# Mutating a minibinder against a Gemmatimonas Uma2 family endonuclease

The target is a Uma2 family endonuclease from Gemmatimonas, possibly a single domain of it.

Target sequence: MAMPALEQRRWTAAEVQNLPEEPGKRFECVDGELLVSPSPALAHQIALALLMTALNDYARQGQRALILPAPLDYVLDTYTVVQPDITVVPTPAGRAPTRNEAPEAAVLFVEILSPSTARYDRVVKRRRYQREGIEYWIVDVESRLIERWLGGDERPEILTEQLGWQLSGHEAAFSLDVVDYFARVHGER

Starting binder sequence: MELEEDSKKLFKRLLAYIRSAISGGSKVTVAAYEDKEKKRLTIFVIEKKDGKTRQRIVVLKLK

All structures and binding effects described here are computed predictions, and none has been measured.

## 1. A31→N/R54→M

The candidate A31→N/R54→M ranks worse than the starting binder, which remains the working design. On the binder's first strand, asparagine keeps alanine's contacts with target E101 and A102, adds N100 and hydrogen-bonds to the R99 backbone. On the third strand, methionine cannot replace arginine's hydrogen bond to the backbone of target Q17 and finds no lasting partner. That loss is a plausible cause, but the mutations are not tested separately.

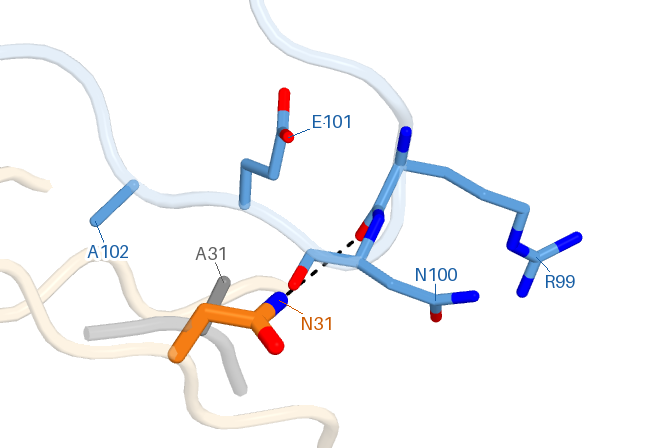
A31→N beside target R99, N100, E101 and A102, with the old side chain gray, the new one orange and target residues blue. Each close-up shows one of several predicted models, with close polar atoms joined by dashes; a bond that most other predictions lack is treated as absent in the text.

## 2. Q55→M

Q55→M is predicted to bind far better and becomes the working design. Glutamine, on the third strand, only grazes target L72 and D73. With methionine, the backbone hydrogen-bonds to that of D73, extending the pairing between binder and target strands. Binder D6 and L10 also settle against target T78, and F44 trades A102 for L68. A better-seated strand may explain the gain, though the contacts do not show how the methionine side chain contributes.

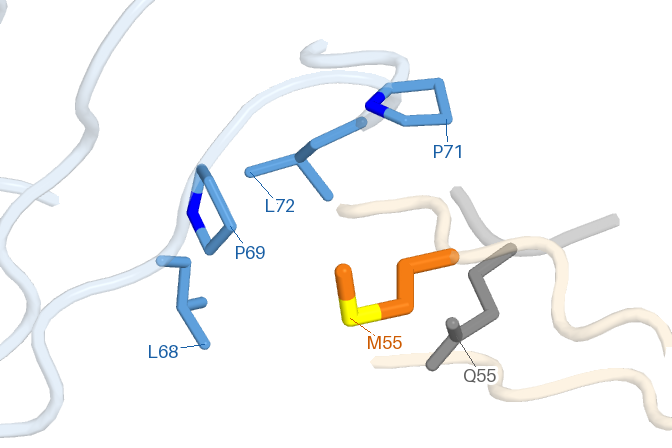
Q55→M with target L68, P69, P71 and L72.

## 3. R13→S/Y17→Q

With R13→S/Y17→Q, predicted affinity is higher, and both helix mutations are carried forward. Position 13 only brushes target A14, before and after. Tyrosine 17 has no stable partner, whereas the new glutamine hydrogen-bonds to the target's own Q17. Elsewhere, binder Y33 gains contact with target P92 and A102, while binder R40 loses a salt bridge to E132. Neither mutation can be credited alone.

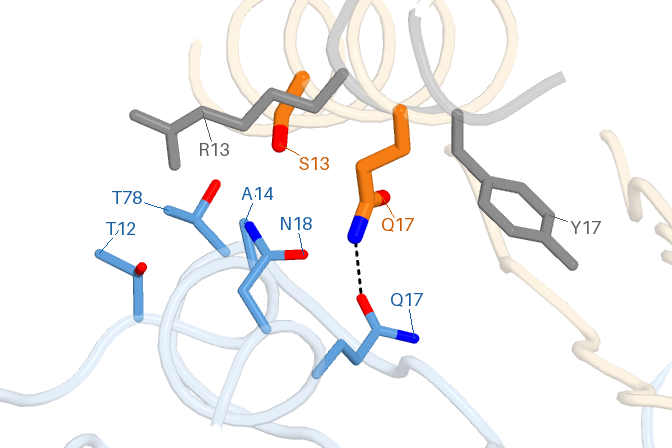
R13→S/Y17→Q with target T12, A14, Q17, N18 and T78.

## 4. I57→V

I57→V ranks worse and is dropped. Isoleucine, on the third strand, lies against target L72 and Y74 while its backbone pairs with D73 and V75. Valine preserves the pairing and the Y74 contact but, one carbon shorter, no longer reaches L72. The hydrophobic patch appears to need the longer side chain.

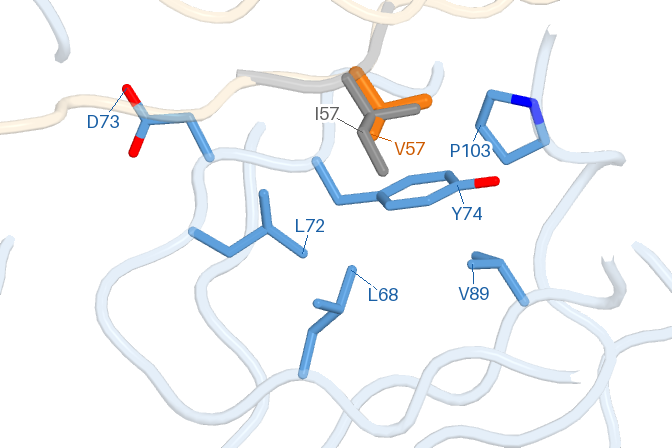
I57→V among target L68, L72, D73, Y74, V89 and P103.

## 5. R54→W

Predicted affinity is lower with R54→W, so arginine stays. In the working design it rests against target Q17, hydrogen-bonds to that residue's backbone and forms a salt bridge with D73. Tryptophan gives up all of this and merely skims E21. A bulky, uncharged ring seems a poor match for these polar partners.

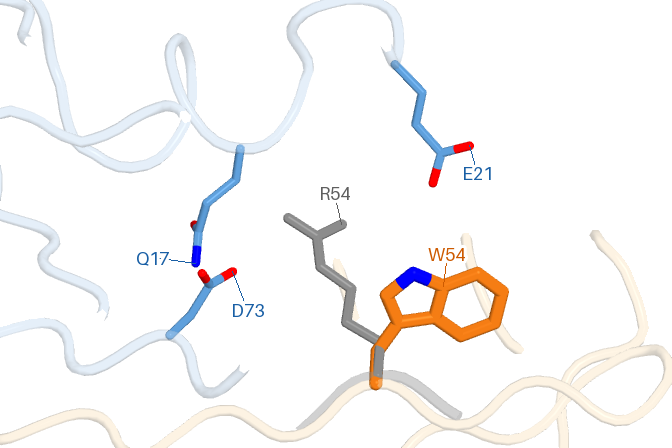
R54→W with target Q17, E21 and D73.

## 6. Q17→T

Binder Q17→T ranks about the same, and the working design keeps glutamine. The shorter threonine loses the hydrogen bond from the helix to target Q17, while binder R40 regains its salt bridge with E132. Either these changes offset each other or the hydrogen bond is worth little.

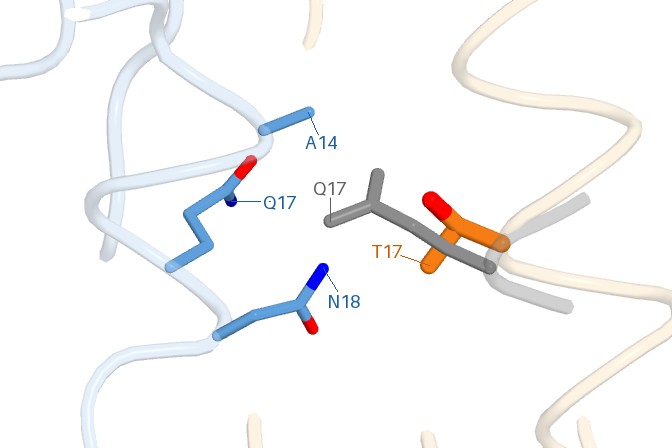
Binder Q17→T facing target A14, Q17 and N18.

## 7. I57→H/K61→R

I57→H/K61→R is predicted to bind worse and is set aside. Histidine keeps the strand pairing and target Y74, touches P103 and hydrogen-bonds to the E104 backbone, but loses L72. Further along the strand, arginine retains lysine's salt bridge with target E132 and its proximity to the positive R128, adding a hydrogen bond to the L76 backbone. The loss of L72 echoes the valine result, suggesting that new polar contacts do not make up for a poorer hydrophobic fit.

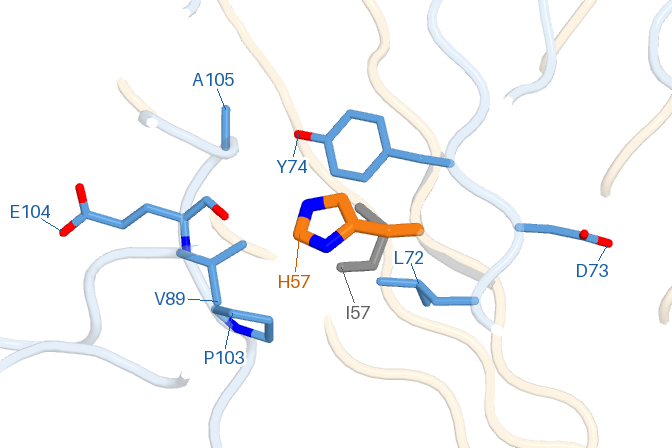
I57→H among target L72, D73, Y74, V89, P103, E104 and A105.

## 8. D6→Y/M55→N

The candidate D6→Y/M55→N ranks far worse and is discarded. Aspartate, early in the binder's helix, hydrogen-bonds to both the side chain and the backbone of target T78, a residue that tyrosine hardly reaches. Asparagine 55 keeps the backbone bond with target D73, but binder Q17 loses its hydrogen bond. The broken T78 network is the most visible damage, although removing methionine may also matter.

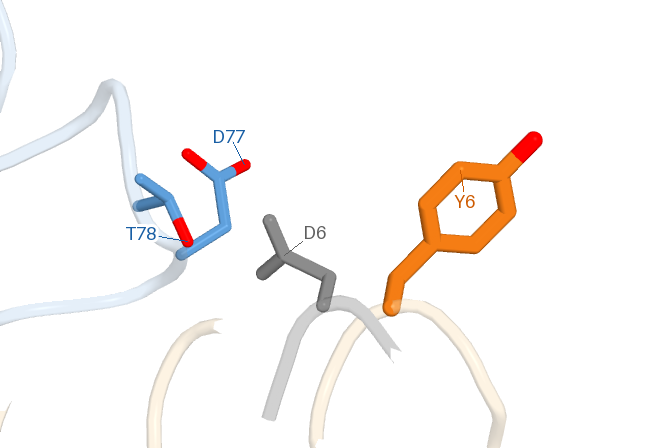
D6→Y beside target D77 and T78.

## 9. F44→I/R54→F

For F44→I/R54→F, predicted affinity is far lower, and neither mutation is kept. On the second strand, isoleucine maintains phenylalanine's contacts with target A102 and P103 and adds P97. Phenylalanine at 54 abandons target Q17 and D73 without gaining a partner. This fits the earlier nonpolar replacements of R54, but losing the ring at 44 could contribute to the size of the drop.

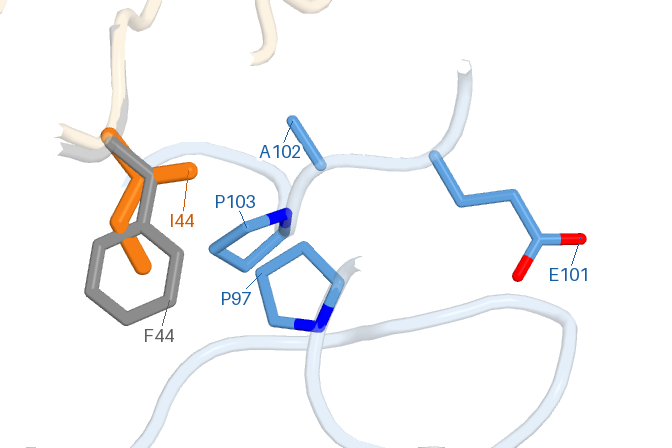
F44→I against target P97, E101, A102 and P103.

## 10. D6→N/A31→Y

D6→N/A31→Y ranks worse, leaving the working design as it is. Asparagine retains only the bond from its own backbone to target T78, losing the rest of aspartate's network. Tyrosine exchanges alanine's contacts with target N100 and E101 for P97 and T98, and neighboring binder Y33 loses A102. A weaker hold on T78, crowding at the target loop, or both could be responsible.

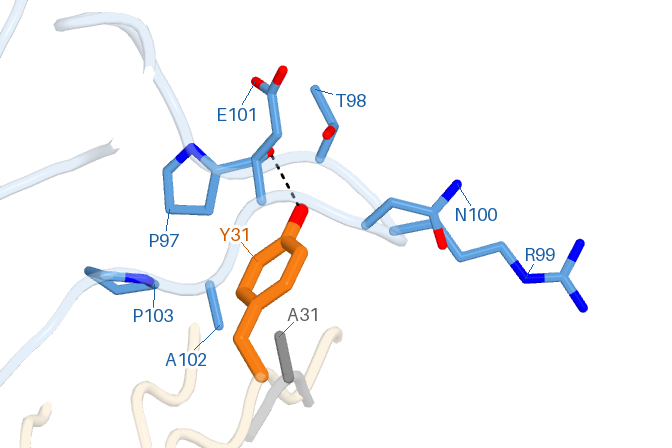
A31→Y along the target loop from P97 to P103.

## 11. R56→N

R56→N is predicted to bind worse and is not adopted. Both residues lie against target D73 from the third strand, and asparagine even adds a hydrogen bond to target Q17, though binder Y33 slips from P92. The local contacts do not explain the decline. Losing a positive charge near the acidic D73 is one possibility.

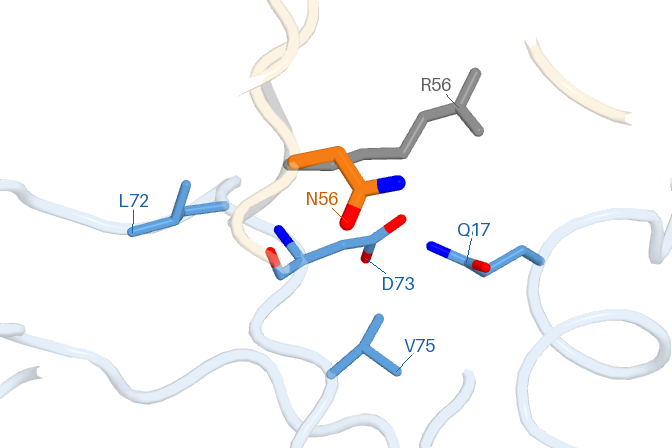
R56→N with target Q17, L72, D73 and V75.

## 12. L10→T

Predicted affinity is essentially unchanged by L10→T, and leucine stays. It projects from the helix onto target V75 and D77, whereas threonine hydrogen-bonds to the side chain and backbone of T78. The polar bonds appear to be a roughly even exchange for the lost packing.

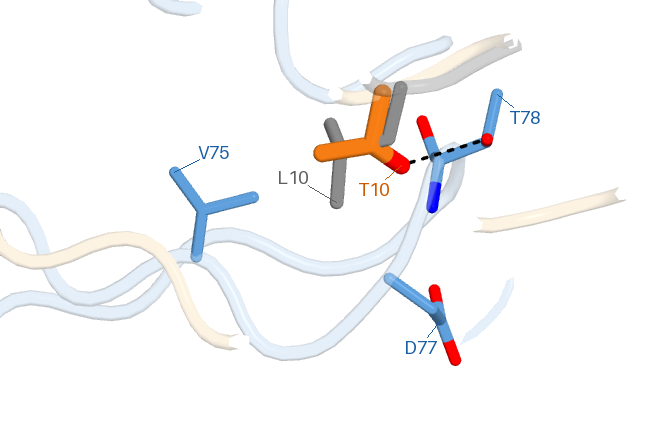
L10→T near target V75, D77 and T78.

## 13. A31→T/T42→V

A31→T/T42→V ranks better and becomes the working design. Threonine 31 keeps alanine's contact with target E101 and replaces those with N100 and A102 by a hydrogen bond to the A102 backbone. On the second strand, threonine 42 only skirts the target loop, while the similarly shaped but nonpolar valine sits against A105. Binder R40 also recovers its salt bridge with E132. The pair seems to match the loop's mix of backbone groups and small hydrophobic surfaces, though their separate shares are unknown.

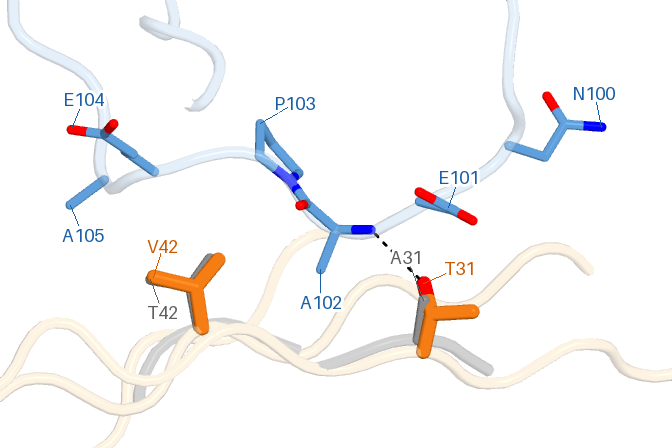
A31→T/T42→V along the target loop from N100 to A105.

## 14. K9→T/Y33→R

K9→T/Y33→R ranks level with the working design and is not carried forward. In the helix, threonine gives up lysine's hydrogen bond to target Y79 and most of its contact with T78. On the first strand, arginine loses tyrosine's contacts with target P92 and P103 but gains a salt bridge with E104 and a hydrogen bond to the A102 backbone. Gains and losses may cancel.

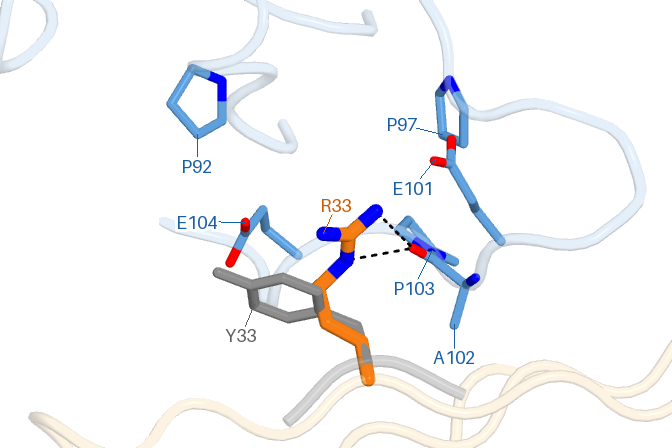
Y33→R with target P92, P97 and E101 to E104.

## 15. T31→M

With T31→M, the binder is predicted to bind worse, so threonine stays. Methionine touches target A102 but loses the hydrogen bond to its backbone and the contact with E101. Binder F44 also loses A102. Together with the tyrosine candidate, this suggests that a compact residue suits position 31.

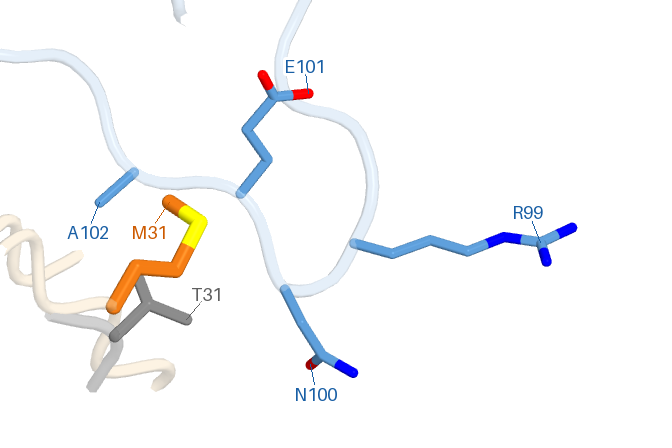
T31→M beside target R99, N100, E101 and A102.

## 16. R54→H/K61→R

R54→H/K61→R makes no appreciable difference to predicted affinity and is not kept. Histidine lets go of target Q17 and replaces the D73 salt bridge with a hydrogen bond. Arginine 61, like lysine, pairs with target E132 near R128. Unlike methionine, tryptophan and phenylalanine at 54, histidine still engages D73, which may be why it is tolerated here.

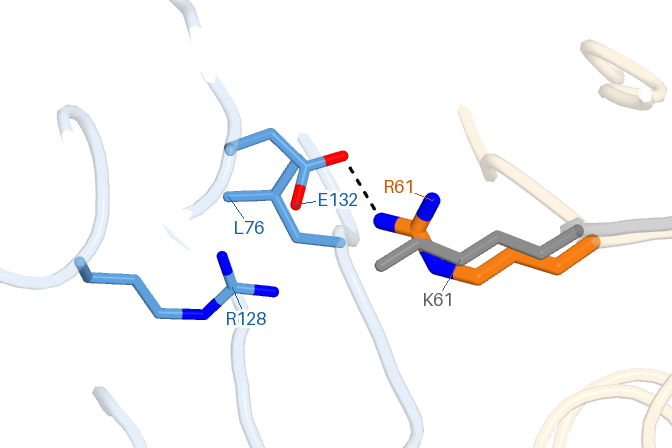
K61→R with target L76, R128 and E132.

## 17. F11→L

F11→L ranks about the same, and the working design is unchanged. Neither side chain at this helix position makes lasting contact with the target, consistent with the neutral result. A salt bridge appears between binder K52 and target E21 without evident benefit.

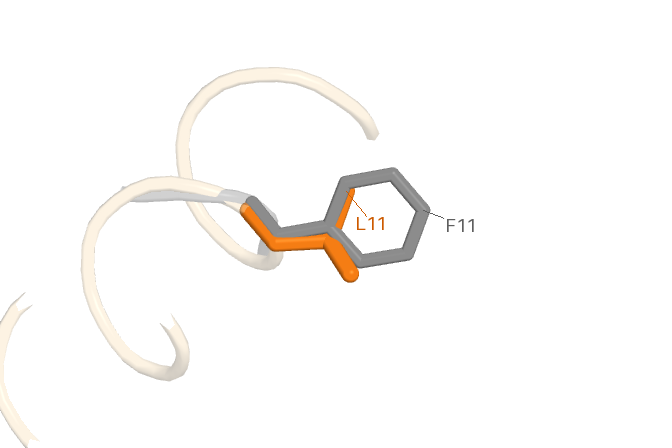
F11→L, with no target residue near enough to be drawn.

## What the target asks of a binder

The best design is candidate 13, carrying R13→S/Y17→Q/A31→T/T42→V/Q55→M. It ranks far better than the start, and its interface is predicted with confidence.

Final binder sequence: MELEEDSKKLFKSLLAQIRSAISGGSKVTVTAYEDKEKKRLVIFVIEKKDGKTRMRIVVLKLK

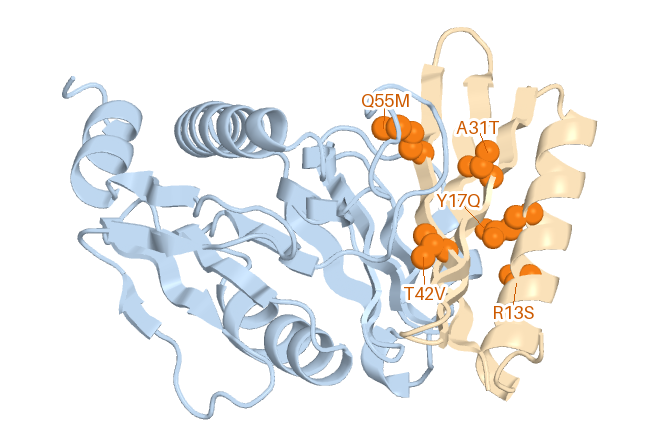
The final complex, with the target pale blue, the binder pale orange and side chains that differ from the start as orange spheres.

The predictions favor a binder strand whose residues 55, 57 and 59 pair with the backbone of target D73 and V75. Methionine is favored at 55, and isoleucine at 57, where it covers target L72 and Y74. Beside them, position 54 does best with a polar side chain that engages D73, and 56 prefers arginine to asparagine.

At the target loop spanning N100 to A105, the favored combination is a compact hydrogen-bonding threonine at binder 31 and valine at 42, with Y33 and F44 alongside. In the helix, D6 holds target T78, and both candidates that replace it rank worse, though each carries another mutation. Binder R40 and K61 supply positive partners for target E132, while positions 10, 11 and 17 tolerate the single substitutions tried.

The predictions argue against nonpolar or bulky uncharged residues at 54, shorter or polar ones at 57, and large ones at 31. Extra hydrogen bonds alone do not ensure higher predicted affinity, especially when they come at the cost of a close hydrophobic fit.